# A minibinder and its mutants against a MarR family regulator

The target, a DNA-binding MarR family transcriptional regulator from Thermotogae: MVDNFEFSSTFLLFSDIERLKFQILKSEMDKYKIHPGQIPILFIVKKNPGISQKDLAEKVMLSTSTVAIMLRRMEKSGFVKKIQDENDRRFYHVYLTEKALKIVEKIFKKLKEFERQSFENFTNEEMELLERLLKKILLNLEAMKDEKHF

The starting minibinder, 67 residues long: SSKITEEELIQRIADELRYMQYYDGKYVAALKDGNVSDELKEALLDTVRHALWYIFKLFLQLDEVRS

Every structure and effect described here was predicted, and none rests on a binding measurement.

The site combined a largely hydrophobic patch (P36, I39, P40, F43, V60 and L111), a loop from M61 to S63, and a helix bearing T66, I69, M70 and R73. Target H35 adjoined the patch, while K135, L138 and E142 lay on a helix near the C terminus. The binder met this surface with two helices. Each mutant was compared with its template, the best design up to that point.

## L to I at position 17, Q to D at 21 and D to A at 46

For these three replacements, the predicted outcome was a large loss of affinity. In helix 1 of the starting design, L17 had rested on target M61 and Q21 had hydrogen-bonded to its backbone; D46, in helix 2, had only grazed target H35. The mutant could not be placed reliably, and no single replacement could be blamed.

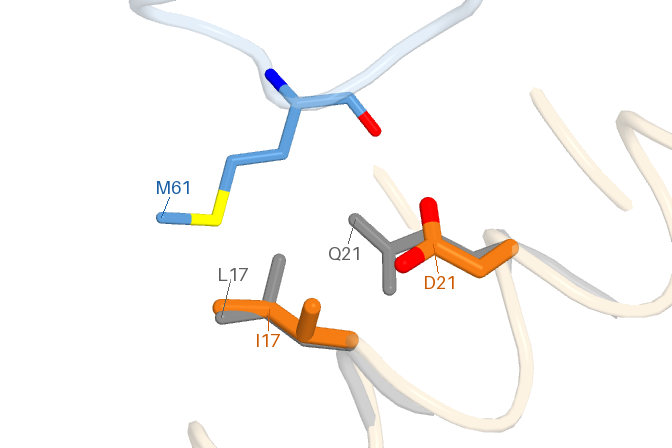
L to I at position 17 and Q to D at 21, overlaid on the template's pose near target M61, with old side chains gray, new ones orange and target residues blue. Throughout, dashed lines are the polar contacts of just the one model drawn; the text follows the consensus of the predictions, so the two can differ.

## D to Y at position 24

Binding was evaluated for D to Y at position 24, which badly hurt predicted affinity. From helix 1, the aspartate had fitted against target L62 and S63, hydrogen-bonding to the S63 backbone and the S63 and T66 side chains. The mutant had no dependable pose, probably because a bulky ring could not reproduce the bonds of a compact carboxylate.

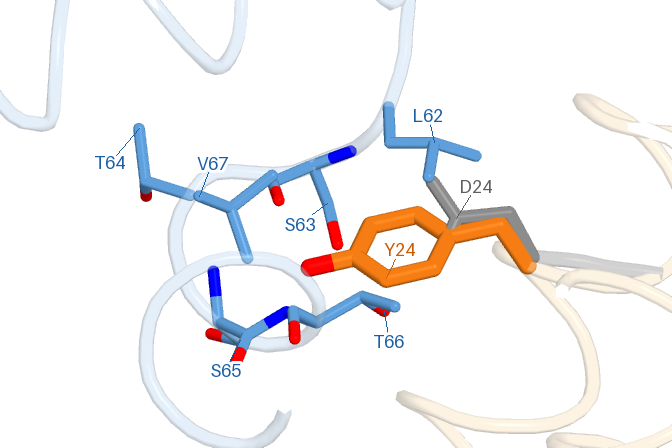
D to Y at position 24, overlaid on the template's pose beside target L62, S63 and T66.

## R to Q at position 49

R to Q at position 49 was a predicted gain for binding. The helix 2 arginine had lain against target H35 and M70, close to the like charge of target R73. Glutamine kept the packing and presumably relieved the repulsion, while binder D46 gained a hydrogen bond to target H35. This mutant became the template.

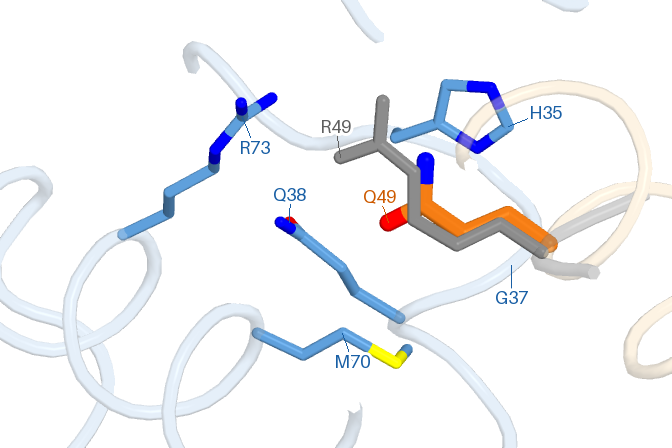
R to Q at position 49, with target H35, M70 and R73.

## E to Q at position 42

Upon replacement of E with Q at position 42, the complex was predicted to form less readily. A salt bridge from helix 2 to target R73 became a hydrogen bond, and binder D46 lost its bond to target H35. Since the two side chains are similar in size, the missing charge was the likely cause. E42 was retained.

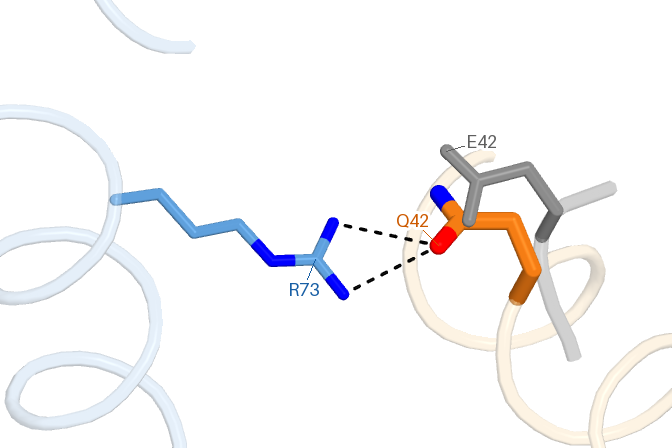
E to Q at position 42, with target R73.

## L to F at position 17, Q to F at 49 and F to M at 56

Relative to the template, these replacements made the modelled interaction far weaker. Binder L17 had contacted target M61, Q49 had met target H35 and M70, and F56 had covered target P40 and F43. All the new side chains were hydrophobic, yet no credible pose emerged. Their shapes may have fitted poorly, but their effects could not be separated.

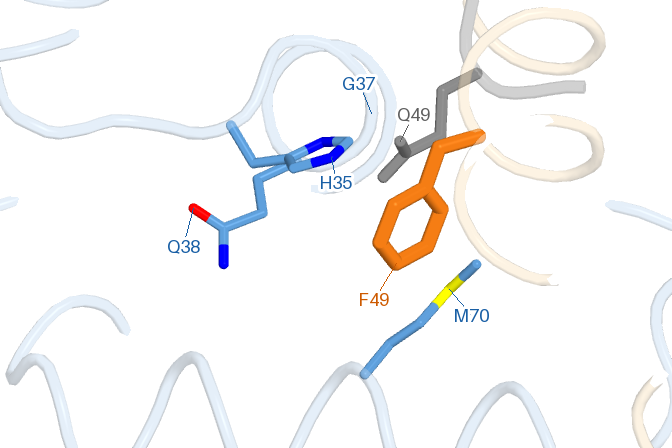
Q to F at position 49, with target H35, G37, Q38 and M70.

## R to W at position 12

For R to W at position 12, the predicted outcome was essentially unchanged affinity. Tryptophan preserved this helix 1 position's packing against target L138 and hydrogen-bonded to target E142, and binder K3 gained a backbone hydrogen bond to target K135. The added bonds brought no evident advantage, and arginine stayed.

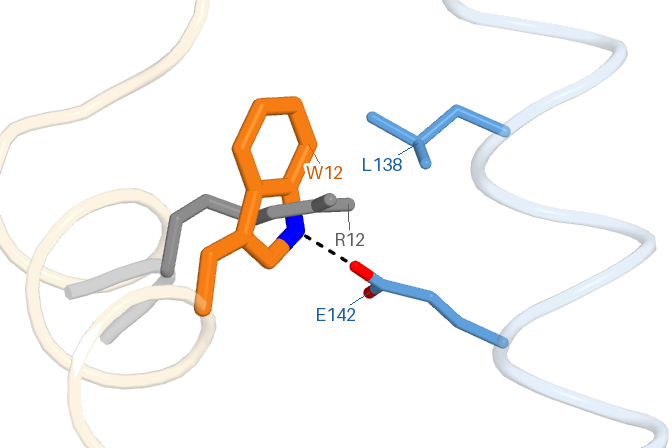
R to W at position 12, with target L138 and E142.

## Q to N at position 49

When evaluated, Q to N at position 49 severely hurt predicted binding. Asparagine kept the amide but was one methylene shorter, and it settled against target G37 instead of H35 and M70. Removing the original positive charge was apparently not enough: the side chain also needed the reach that arginine and glutamine shared.

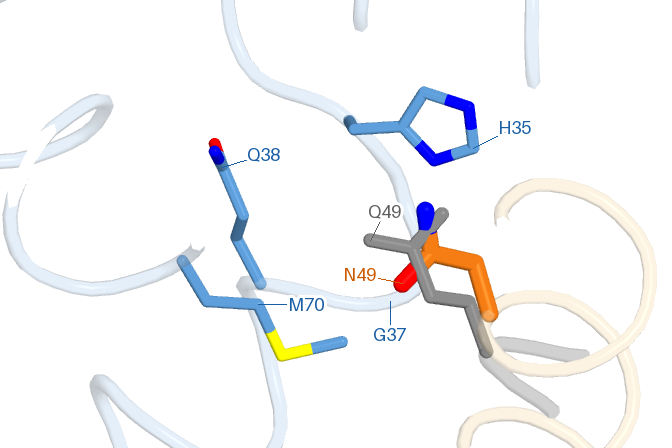
Q to N at position 49, with target H35, G37 and M70.

## S to T at position 2, D to L at 15 and D to S at 24

This combination was a large predicted loss for binding. Binder S2, in the N-terminal loop, had touched target R132, and D15, in helix 1, had sat near the like charge of target E142. No reliable pose remained. Serine may have been unable to sustain the D24 hydrogen bonds to target S63 and T66, although this mutant did not isolate that effect.

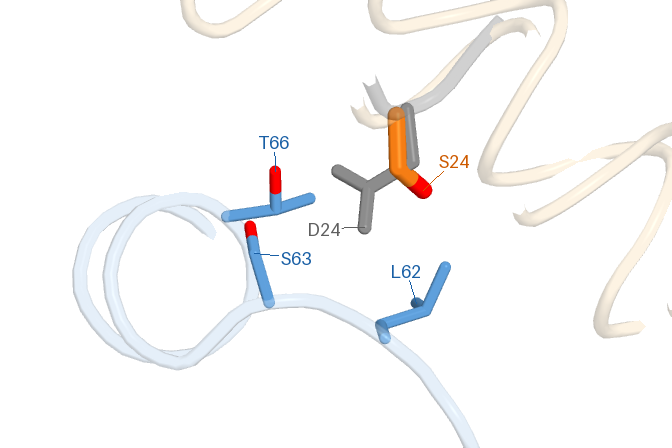
D to S at position 24, overlaid on the template's pose beside target L62, S63 and T66.

## F to L at position 56

With F changed to L at position 56, the complex was expected to form less readily. Leucine still reached target P40 and F43 from helix 2, and binder M20 gained contact with target M61, so the contacts alone did not explain the loss. The broader aromatic ring may have covered the patch better, and it was kept.

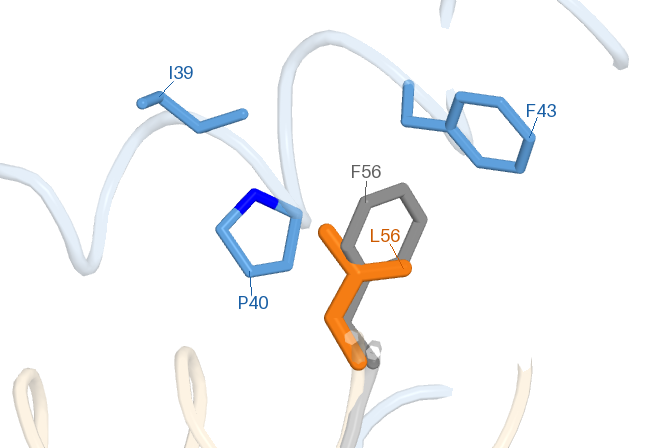
F to L at position 56, with target I39, P40 and F43.

## Y to A at position 27

Compared with the template, Y to A at position 27 weakened the computed interaction. The helix 1 tyrosine had lain across target T66 and I69, whereas alanine made no lasting contact. A methyl group was presumably too small to bury that part of the target helix.

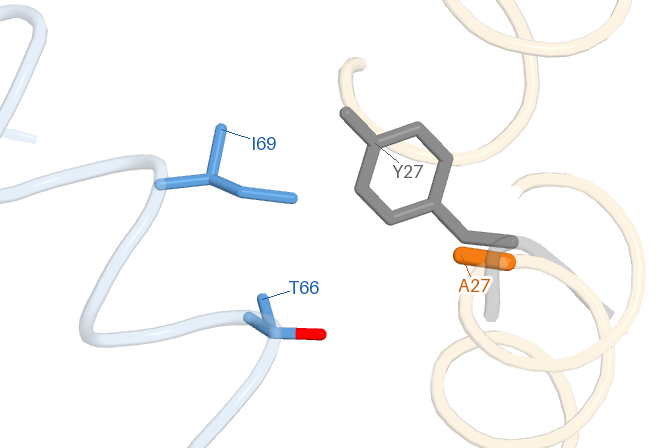
Y to A at position 27, with target T66 and I69.

## F to K at position 59

For F to K at position 59, the predicted outcome was a large gain of affinity. The helix 2 phenylalanine had made no persistent target contact, and the new lysine only brushed the target's own K59, so direct contacts did not account for the gain. A charged residue may simply have suited an exposed position better. This mutant became the template.

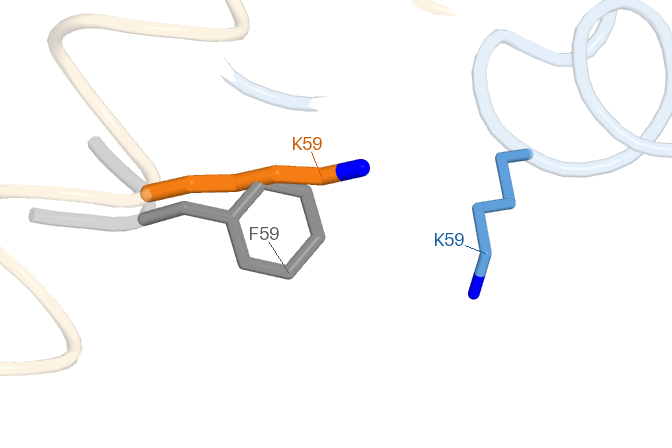
F to K at binder position 59, with target K59.

## K to V at position 3, I to F at 4 and H to N at 50

Evaluated together, these replacements helped predicted binding. In the binder's N-terminal loop, V3 kept the backbone hydrogen bond to target K135 and added packing against it. Position 4 exchanged a backbone hydrogen bond to target E131 for packing against target K135 and L138. In helix 2, N50 only skimmed target H35, on which H50 had rested, and W53 gained contact with target P40.

Added nonpolar burial was a plausible cause, though no replacement could be credited alone. All three entered the template.

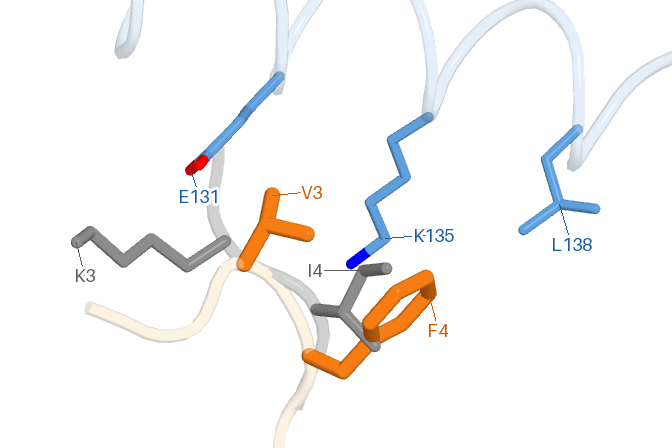
K to V at position 3 and I to F at 4, with target E131, K135 and L138.

## V to F at position 28

V to F at position 28 was a loss for modelled binding. The helix 1 valine had made only glancing contact with target S63, S65 and T66. Phenylalanine pressed against S65, but binder R12 lost contact with target L138, suggesting that the larger group shifted the helix. Valine was retained.

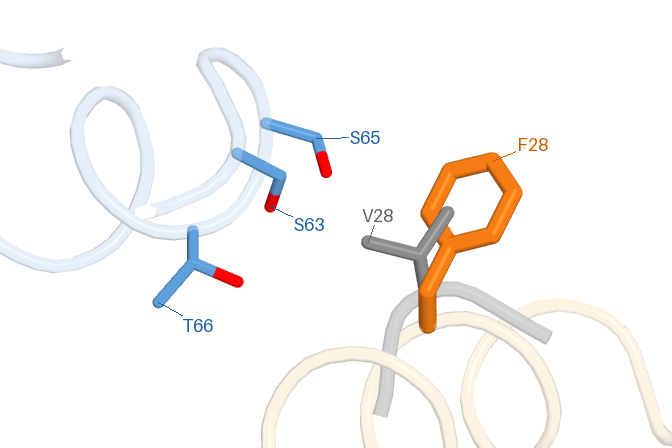
V to F at position 28, with target S63, S65 and T66.

## M to V at position 20, D to Y at 46 and Q to W at 49

After these replacements, the complex was predicted to form much less readily. Binder position 20 still met target L62, while position 46 traded its hydrogen bond to target H35 for packing. W49 spread beyond target H35 and M70 onto G37, Q38 and R73.

Nearby, binder L52 moved from target P40 and V60 to L62 and M70, binder W53 lost target P40, and binder F56 gained target I39. The added bulk may have unseated helix 2, though the responsible replacement was not isolated.

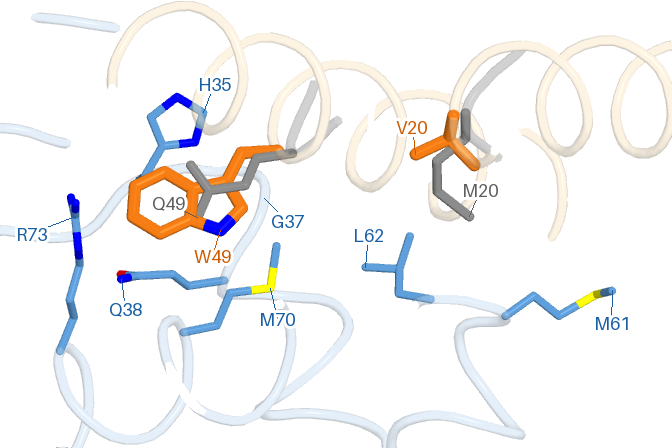
Q to W at position 49 and M to V at 20, with target H35, L62, M70 and R73.

## D to L at position 24

Relative to the template, D to L at position 24 made the predicted interaction far weaker. Leucine resembled aspartate in its branching, but its side chain could not hydrogen-bond to target S63 or T66. The lack of a trustworthy pose suggested that shape alone was insufficient here.

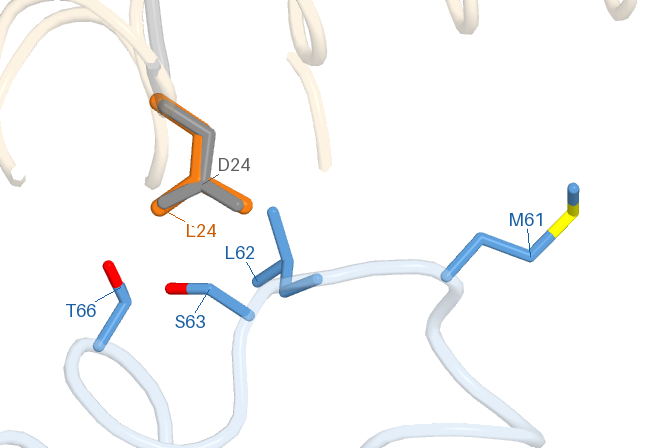
D to L at position 24, overlaid on the template's pose beside target L62, S63 and T66.

## W to F at position 53

For W to F at position 53, the predicted outcome was little or no change in affinity. The smaller ring on helix 2 gave up target L111 but still lay against P36, I39 and P40, which apparently sufficed. Tryptophan remained in the template.

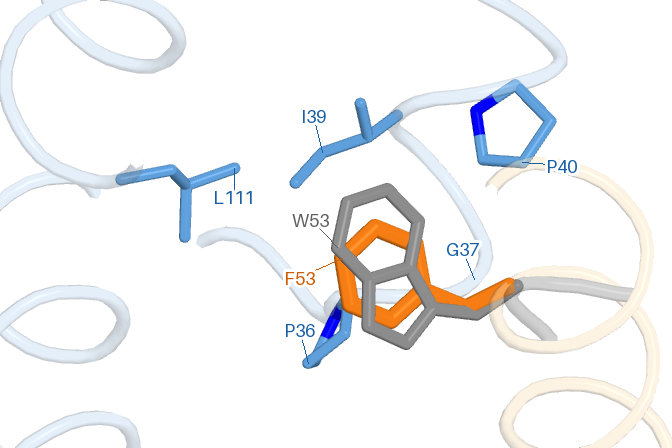
W to F at position 53, with target P36, I39, P40 and L111.

## D to K at position 24

On evaluation, D to K at position 24 greatly hurt computed binding. Lysine stayed against target L62 but lost the hydrogen bonds to target S63 and T66. A long, positively charged donor seemed a poor substitute for a short acceptor.

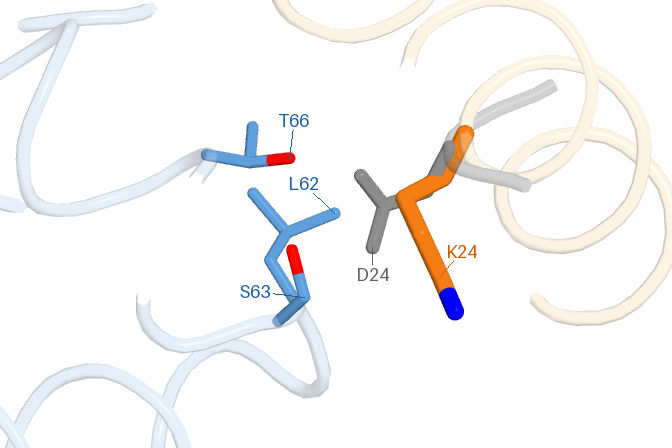
D to K at position 24, with target L62, S63 and T66.

## The resulting design

The best design overall: SSVFTEEELIQRIADELRYMQYYDGKYVAALKDGNVSDELKEALLDTVQNALWYIFKLKLQLDEVRS

It carried K to V at position 3, I to F at 4, R to Q at 49, H to N at 50 and F to K at 59. Its predicted binding was far better than that of the starting design, and its interface was modelled with confidence.

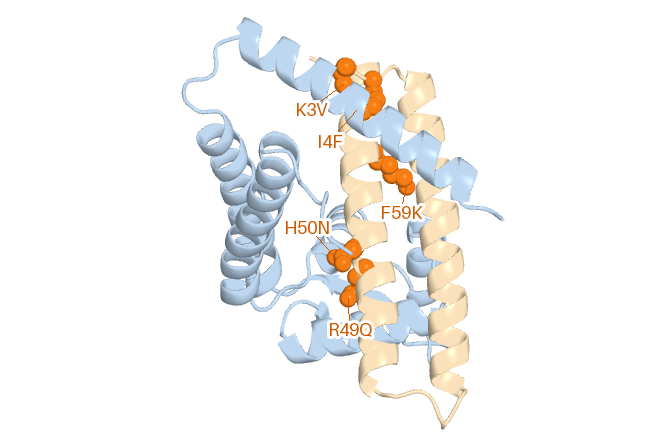
The whole final complex, with the target pale blue, the binder pale orange and side chains that differ from the start as orange spheres.

## What the target wanted from a binder

On helix 1, the predictions favored aspartate at position 24, hydrogen-bonded to target S63 and T66; tyrosine, leucine and lysine each fared far worse. They also favored a large side chain such as tyrosine at 27, and valine over phenylalanine at 28. Binder L17, M20 and Q21 lined target M61 and L62 but were never varied alone.

On helix 2, they favored a negative charge at 42 facing target R73, and at 49 a neutral side chain with glutamine's reach to target H35 and M70. The hydrophobic patch around target P40 suited aromatic rings beside binder L52: tryptophan or phenylalanine at 53, and phenylalanine at 56. At the margins, lysine was strongly preferred to phenylalanine at 59, and V3, F4 and N50 were favored as a group.

The predictions argued against disturbing the hydrogen bonds of binder D24, placing positive charge near target R73, or trimming the side chains retained at 27, 49 and 56. Added bulk also warranted caution, since new local contacts sometimes came with lost packing elsewhere.